# Nanobody substitutions against a GMP synthase domain

The target is the glutamine amidotransferase type-1 domain of GMP synthase [glutamine-hydrolyzing] from Synechococcus sp.

Target sequence: MLIILDFGSQYSELIARRIRETQVYSEVLSYRTTADQIRQLSPKGIILSGGPNSVYDDYAPVCDPEIWNLGIPVLGVCYGMQLMVQQLGGQVDRAERGEYGKAALVIDDPTDLLTNVEPGSTMWMSHGDSVKTMPEGFELLAHTDNTPCAAIADHQRKFYGVQFHPEVVHSVHGMALIRNFVYHICDCEPT

Starting nanobody (VHH), numbered sequentially: EVQLVESGGGVVQPGGSLRLSCAASGSISGGLILAWYRQAPGKQRELVALIAENGYTQSADSVKGRFTISRVNAKDTVYLQMNSLRPEDTALYYCYMFTITRGDAYEYWGQGTLVTVSS

Predicted complex (target, then binder):
């Protein structure tokens, strides 16, 4: 099973639908769900949803930082990527120009998460903040003209972040990315 | 299903102002992106301004400082305040909404309202 932590975005419902299309069981849970509660569920992967907040605001929703120590693959989407970056020692700032709508993805590393994602694929963007500095152990996977860190990974810990929304049909090859995470990175099997 | 109906277009002199309104037949509170696009004769449709779910706004460079987008969720209405209008702002202006409902993504477009800037 996969767990989806909900940070208050309508995109969370679409993420859950896309995971259902992989025929893998998932549950949408509150971002307040603790690492101990997650451990008891024994998920094969965790997805952090997008959200309308900025991670540097005082009231921004945060996940239990002990989740990074569970040994479970994590995919952060939009806000979820930014939260991962912040909690792991990177930096997120307001972008000079937000990126909303369609953007062409330039692939820097075509392996692992981005296997079968064609260079130049259009991705759906919806963000006003941007990753400025990656945490230690992370590598760049992809960028756009306006977003230097559009996809990042710590391959050893299996932590992945994407600034775009692969769950949205406007993201070309978004389902390929989702299947790579679910089947290959999390080692889930369709049921 | 949402229908978007624009109003407030018309003929205006250079330097003048107009306020466009976009009335939705349903709630706009679920709109992740609300926007105004425009299309001048012989040109491609271009983004004019957007407002995101969290209140973030952005405008095209060509209208920055002159046009302001806003949303009033209680009225299910999106506005475009257009100041210091120029002849090059002459176009058909479209309202746009992107939303996710019942786990599906939807794009909604209005039919457009014409703005003509001339003496």
């Amino acid at each position: 099973m996969l767990i989806i932590l909900d940070f208050g975005s309508q995109y969370s419902e679409l993420i859950a639908r896309r995971i259902r299309e992989t025929q893998v069981y998932s549950e949408v849970l509150s971002y307040r769900t603790t690492a101990d509660q997650i451990r008891q569920l024994s998920p094969k992967g965790i997805i952090l949803s997008g959200g309308p907040n900025s991670v540097y605001d005082d009231y921004a929703p945060v996940c239990d930082p002990e989740i990074w120590n569970l040994g479970i693959p994590v995919l952060g989407v939009c806000y979820g990527m930014q939260l991962m970056v912040q909690q792991l020692g990177g930096q997120v700032d307001r972008a000079e120009r937000g990126e909303y709508g369609k953007a062409a993805l330039v692939i820097d590393d075509p392996t692992d998460l981005l296997t079968n994602v064609e260079p130049g694929s259009t991705m759906w963007m919806s963000h006003g903040d941007s990753v400025k500095t990656m945490p230690e152990g992370f590598e760049l996977l992809a960028h756009t003209d306006n977003t230097p860190c559009a996809a990042i990974a710590d391959h050893q810990r299996k932590f992945y972040g994407v600034q775009f929304h692969p769950e949205v049909v406007h993201s070309v090859h978004g389902m390929a990315l989702i299947r790579n995470f679910v089947y290959h990175i999390c080692d889930c099997e369709p049921t | 299903e949402v229908q978007l109906v624009e109003s407030g277009g018309g003929v205006v002199q250079p330097g003048g102002s107009l306020r466009l309104s976009c009335a939705a037949s349903g709630s706009i509170s679920g709109g992740l992106i609300l926007a105004w696009y425009r299309q001048a004769p012989g040109k491609q449709r271009e983004l004019v301004a957007l407002i995101a779910e969290n209140g973030y706004t952005q405008s095209a460079d060509s209208v920055k400082g002159r046009f302001t987008i806003s949303r009033v969720n209680a009225k299910d209405t999106v506005y475009l305040q257009m100041n210091s209008l120029r002849p090059e702002d002459t176009a058909l202006y479209y309202c746009y909404m992107f939303t996710i409902t019942r786990g599906d993504a939807y794009e909604y477009w209005g039919q457009g309202t014409l703005v003509t800037v001339s003496s």

All structures and binding effects described here are computed predictions, not measurements.

## 1. Position 32

The first variant has valine in place of Leu32, a CDR1 residue resting against target Gln10 and Tyr11. It underperforms in silico, so the starting design remains the parent, the best design so far. No reliable pose emerges; valine may be too short to reach this helix.

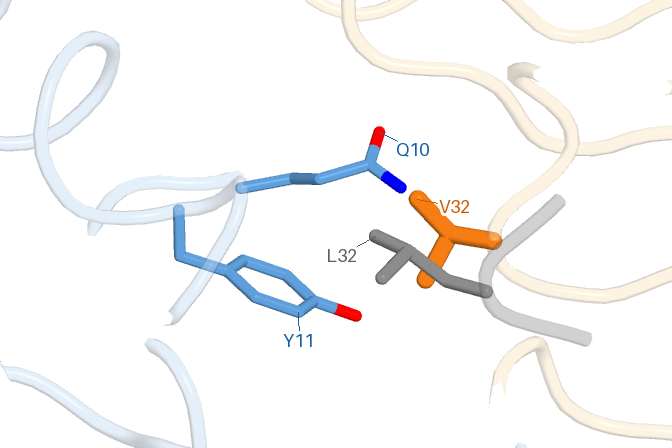
Valine in place of Leu32 near target Gln10 and Tyr11, with the old side chain gray, the new one orange and target residues blue. The close-ups each come from a single predicted structure, whose polar contacts are dashed; some don't hold up in repeat predictions, and the text doesn't count them.

## 2. Position 50

Glutamine goes in place of CDR2 Leu50, which lies against target Tyr100. The variant is predicted to impair binding and is dropped. Its pose is uncertain, but a polar amide plausibly suits the aromatic ring less than leucine does.

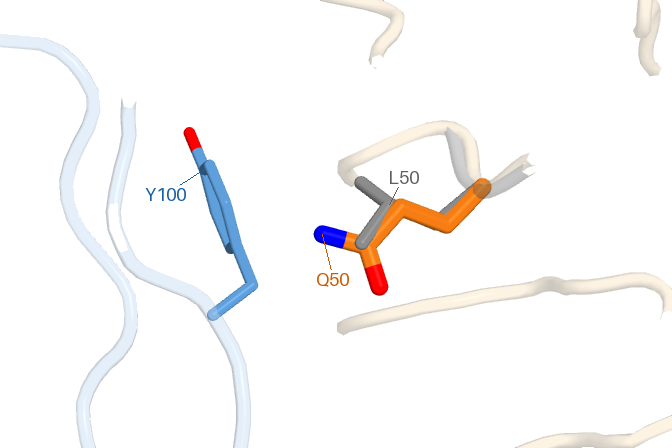
Glutamine in place of Leu50 near target Tyr100, with the variant laid onto the parent's pose.

## 3. Position 32

Serine in place of Leu32 changes the side chain touching target Gln10 and Tyr11. This variant comes out far behind in the prediction, and leucine stays. The binder cannot be placed reliably. Serine removes more hydrocarbon than valine, which may explain the larger penalty.

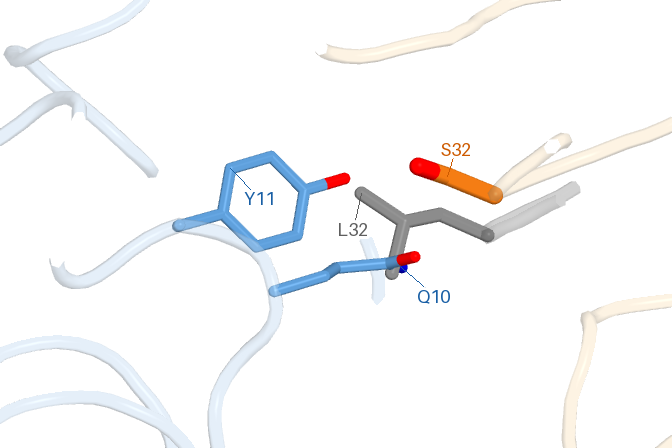
Serine in place of Leu32, beside target Gln10 and Tyr11.

## 4. Position 107

Leucine is tried in place of CDR3 Glu107, which touches and hydrogen-bonds to target His170. The result is inferior by the score and is discarded. Without a dependable pose the cause is uncertain, though leucine's side chain cannot supply that bond.

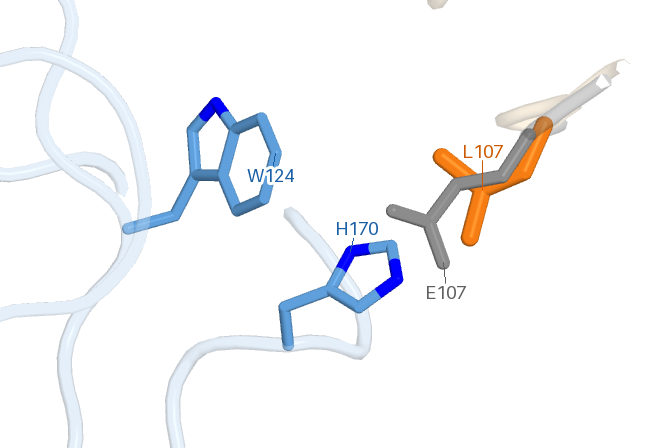
Leucine in place of Glu107, with target Trp124 and His170.

## 5. Position 103

This variant has asparagine in place of CDR3 Gly103, whose backbone hydrogen-bonds to target Arg17. It is predicted to stabilize the complex and becomes the parent.

Asn103 keeps the backbone bond and adds a side-chain bond to Arg17, a likely benefit since an amide oxygen pairs well with arginine. Elsewhere, binder Glu53 bonds to target Tyr11, and binder Ile100 and Ala105 reach target Val168, while CDR1 loses contact with target Gln10.

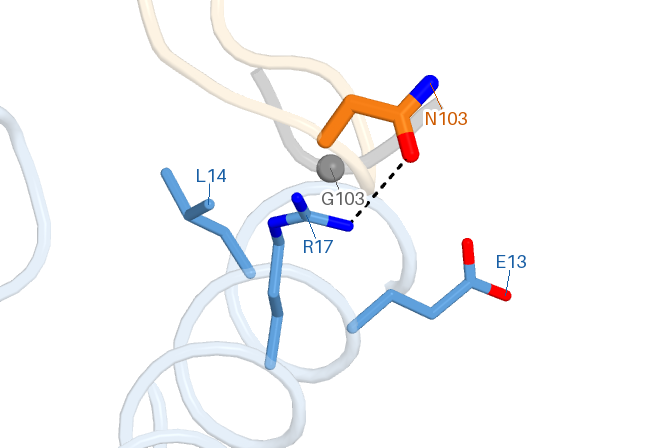
Asparagine in place of Gly103, with target Glu13, Leu14 and Arg17.

## 6. Position 98

Tryptophan goes in place of CDR3 Phe98, which in the parent meets target Trp124 and His170. The variant outperforms in silico and is carried forward.

Trp98 keeps those contacts, reaches target Ser126 and hydrogen-bonds to His170. The indole probably helps by offering both a broader aromatic face and an NH donor. Binder Gly30 and Thr99 also form bonds to target Gln10.

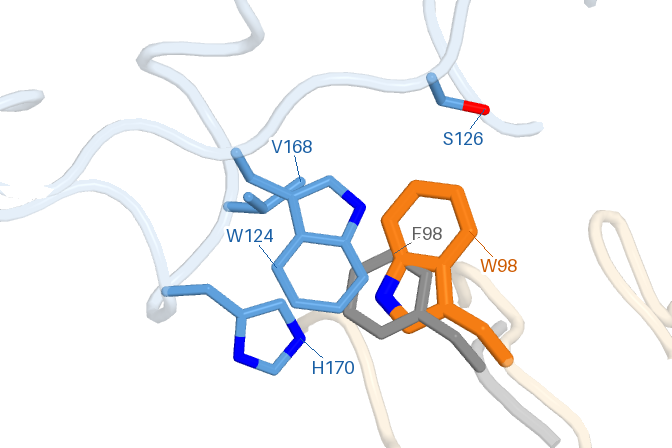
Tryptophan in place of Phe98, among target Trp124, Ser126, Val168 and His170.

## 7. Positions 32 and 50

Two substitutions come together: glutamate in place of Leu32, which touches target Gln10 and Tyr11, and phenylalanine in place of Leu50, which touches target Tyr100. The pair is predicted to destabilize the complex severely, and neither is kept.

Phe50 still meets Tyr100, but Glu32 makes no lasting contact, and the bonds from binder Gly30 and Glu53 to the helix disappear. Losing Leu32 is a plausible cause, given the earlier variants, but the two effects are not separated.

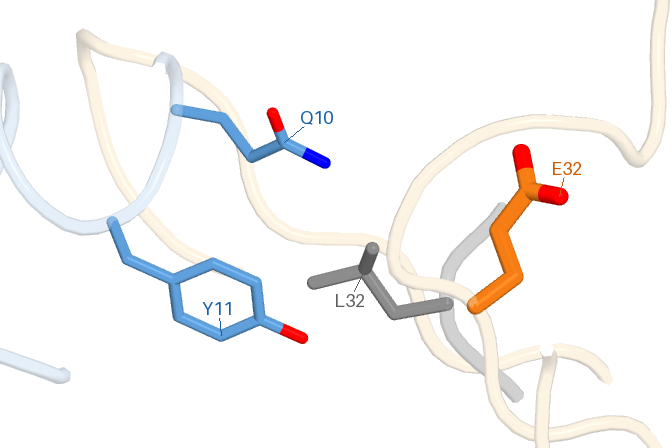
Glutamate in place of Leu32, near target Gln10 and Tyr11.

## 8. Position 54

Tyrosine is tried in place of CDR2 Asn54, which touches target Pro52 and hydrogen-bonds to its backbone. By the score the variant is inferior, so the parent stands. Tyr54 touches Pro52 without the bond, and binder Thr99 loses its bond to target Gln10. The ring may not make up for these polar contacts.

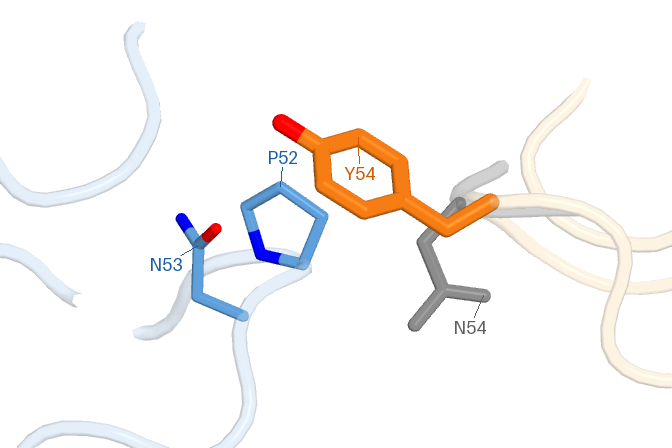
Tyrosine in place of Asn54, beside target Pro52 and Asn53.

## 9. Positions 30 and 56

The variant carries serine in place of CDR1 Gly30, whose backbone bonds to target Gln10, and arginine in place of CDR2 Tyr56, which leans on target Arg94. It comes out ahead in the prediction, and both substitutions enter the parent.

Ser30 keeps the backbone bond. Arg56 forms a salt bridge with target Asp129 and hydrogen-bonds to target Ser54, Tyr56 and the Gly128 backbone. This network may outweigh the nearby positive charge of Arg94 and the loss of binder Asn54's contacts with target Pro52, although neither substitution is tested alone.

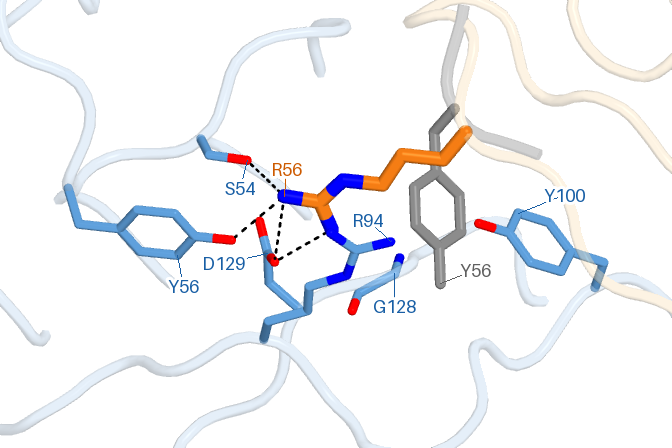
Arginine in place of binder Tyr56, among target Ser54, Tyr56, Arg94, Tyr100, Gly128 and Asp129.

## 10. Position 52

Glutamine goes in place of CDR2 Ala52, which sits against target Tyr100. The substitution is predicted to impair binding and is not retained. Gln52 adds a hydrogen bond to Tyr100, but binder Gln58 loses packing against target Gly98, and binder Asn103 loses its backbone bond to target Arg17. The longer side chain may nudge the binder out of position.

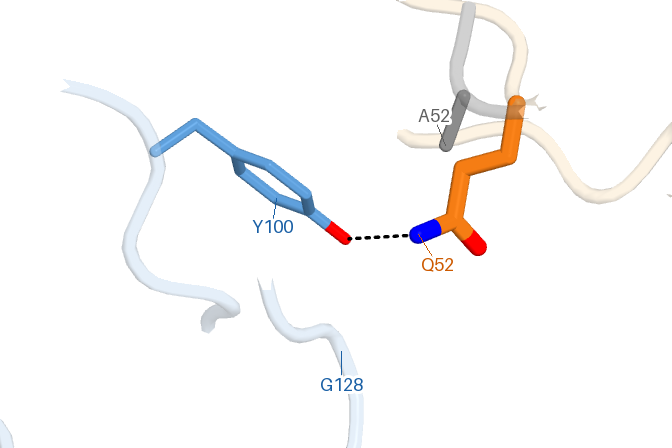
Glutamine in place of Ala52, with target Tyr100 and Gly128.

## 11. Position 104

Threonine is tried in place of CDR3 Asp104, which forms a salt bridge with target Arg18 and touches target Val169, bonding to its backbone. The prediction is essentially unchanged, and aspartate stays. Thr104 only grazes target Leu14, Arg18 and Val169, while binder Asn103's backbone bond moves from target Arg17 to Arg18. The salt bridge appears dispensable.

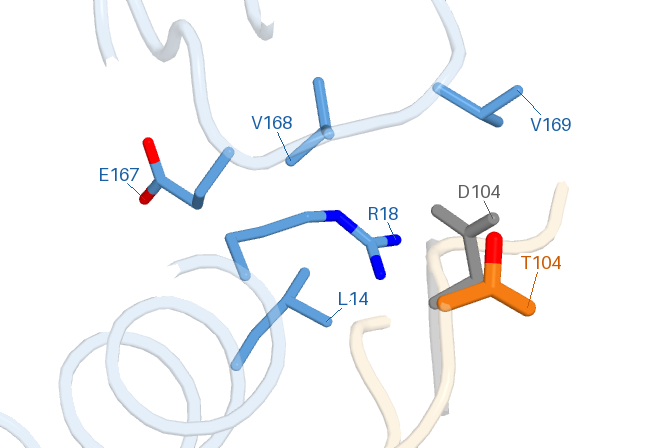
Threonine in place of Asp104, near target Leu14, Arg18 and Val169.

## 12. Position 100

This variant has tyrosine in place of CDR3 Ile100, which nestles among target Gln10, Tyr11, Leu14 and Val168 and bonds to Gln10 through its backbone. It underperforms in silico and is set aside.

The tyrosine gains a hydrogen bond to target Glu167 but loses the backbone bond, and binder Ser30, Leu32 and Thr99 all let go of Gln10. Its bulk probably displaces the surrounding loops.

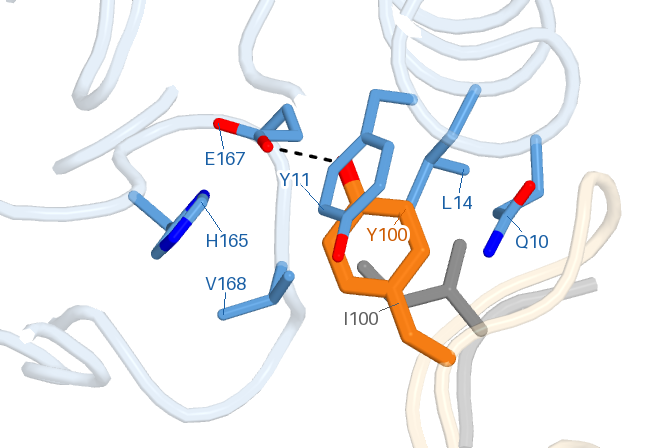
Tyrosine in place of binder Ile100, among target Gln10, Tyr11, Leu14, Glu167 and Val168.

## 13. Position 101

Valine goes in place of CDR3 Thr101, which only brushes target Gln10 and Leu14. The variant is about level by the score, and the parent is retained. Val101 has no persistent target contact, suggesting a peripheral position. A few contacts elsewhere lapse without evident cost.

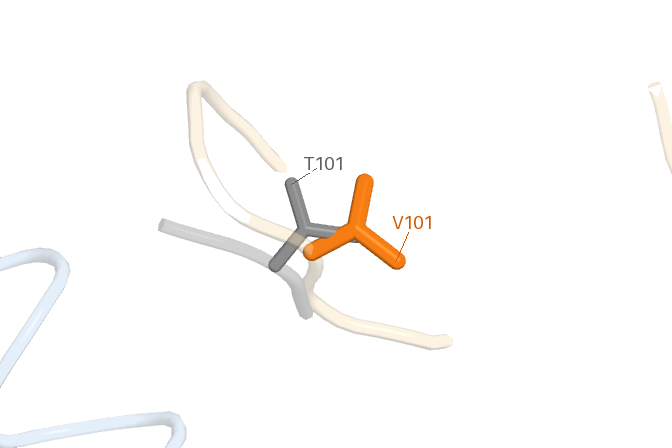
Valine in place of Thr101, with no target residue close enough to draw.

## 14. Positions 56 and 100

Serine in place of Arg56 accompanies glutamine in place of Ile100. The arginine holds the polar network around target Asp129, and the isoleucine touches target Gln10, Tyr11, Leu14 and Val168. In the prediction this variant falls far behind, and both substitutions are dropped.

Ser56 merely skims target Arg94, with the network gone. Gln100 bonds to Gln10 and touches Leu14, but loses Tyr11 and Val168. Either the polar or the hydrophobic loss, or both, could be responsible.

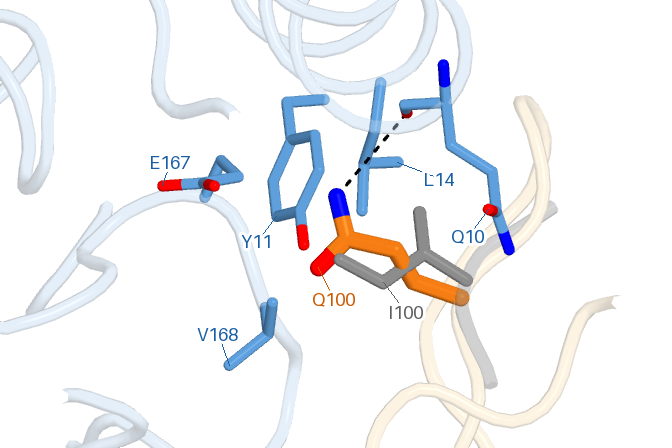
Glutamine in place of binder Ile100, with target Gln10, Tyr11, Leu14, Glu167 and Val168.

## 15. Position 105

Leucine is tried in place of CDR3 Ala105, which touches target Val168. It is predicted to destabilize the complex, so alanine remains. Leu105 additionally reaches target Trp124 and His170, but binder Trp98 shifts away from target Ser126 and binder Ser30 loses its bond to target Gln10. The extra bulk may crowd the tryptophan.

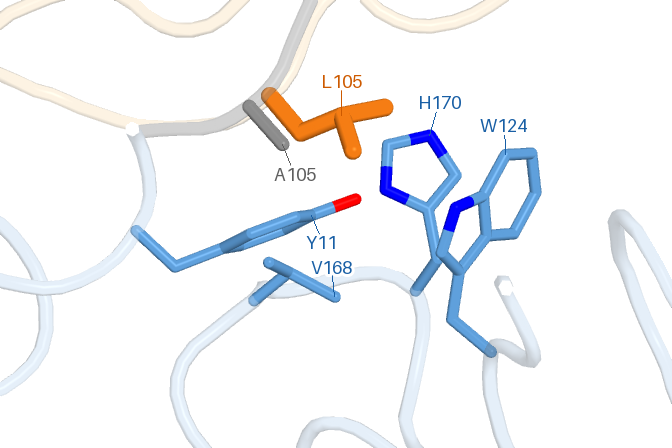
Leucine in place of Ala105, among target Tyr11, Trp124, Val168 and His170.

## 16. Position 30

Asparagine goes in place of Ser30, whose backbone bonds to target Gln10. The two designs perform alike in silico, and serine stays. Asn30 makes the same bond, as glycine can, so this contact seems to depend little on the side chain.

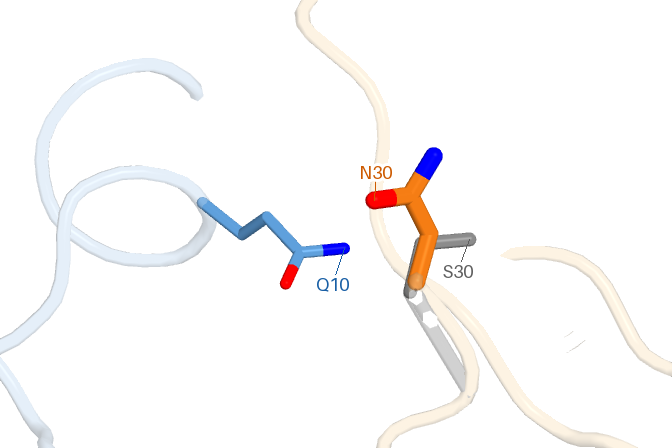
Asparagine in place of Ser30, beside target Gln10.

## 17. Positions 59 and 96

The variant combines aspartate in place of CDR2 Ser59 with methionine in place of CDR3 Tyr96. The old residues lightly touch target Arg97 and Trp124, respectively. Predicted binding hardly changes, and neither substitution is adopted. Asp59 bonds to Arg97 through its backbone, and Met96 has no stable contact. Both positions may be marginal, or their effects may cancel.

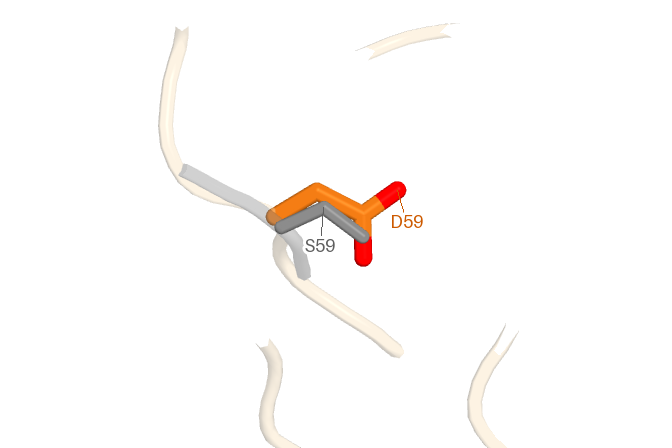
Aspartate in place of Ser59, with no target residue near enough to show.

## 18. Position 104

Glutamine is tried in place of Asp104, the partner of target Arg18 and Val169. The prediction is a near tie, leaving the parent unchanged. Gln104 keeps the Val169 contacts and trades the salt bridge for a hydrogen bond to Arg18. As with threonine, a negative charge seems unnecessary here.

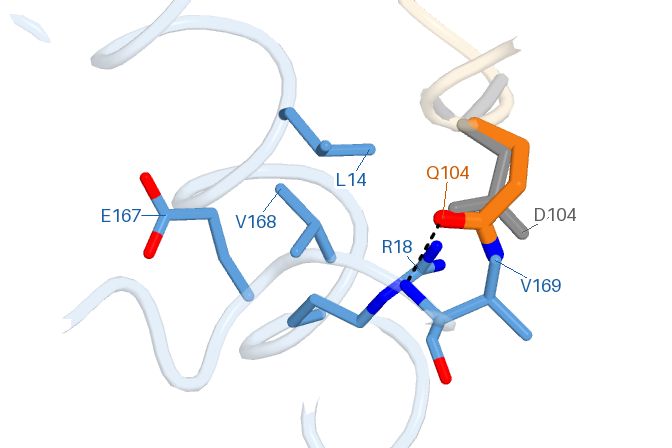
Glutamine in place of Asp104, near target Leu14, Arg18 and Val169.

## The best design

Variant 9 is the best overall, carrying Ser30, Arg56, Trp98 and Asn103. It is far superior to the start by the score, and its interface is predicted with confidence.

Final sequence: EVQLVESGGGVVQPGGSLRLSCAASGSISSGLILAWYRQAPGKQRELVALIAENGRTQSADSVKGRFTISRVNAKDTVYLQMNSLRPEDTALYYCYMWTITRNDAYEYWGQGTLVTVSS

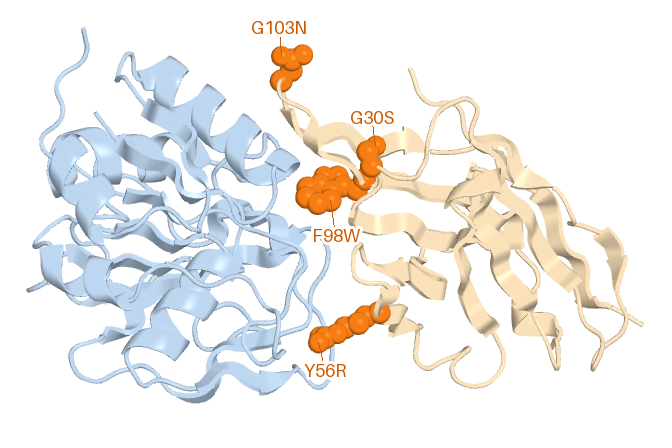
The final complex, with the target pale blue, the binder pale orange and side chains that differ from the start as orange spheres.

## What the target wants

The predictions favor medium-sized hydrophobic side chains, binder Leu32 and Ile100, against the target helix bearing Gln10 and Tyr11, and binder Leu50 against target Tyr100. They favor tryptophan at binder position 98, between target Trp124 and His170, with Glu107 alongside.

Among polar contacts, they favor binder Asn103 facing target Arg17 and, on evidence from paired substitutions only, binder Arg56 facing target Asp129. Binder positions 30, 101 and 104 tolerate the changes tried.

The predictions disfavor shorter or polar replacements for Leu32, glutamine at binder position 50 and leucine at 107. They also disfavor the bulkier residues tried at binder positions 52, 54, 100 and 105, where local gains, if any, come with lost contacts elsewhere.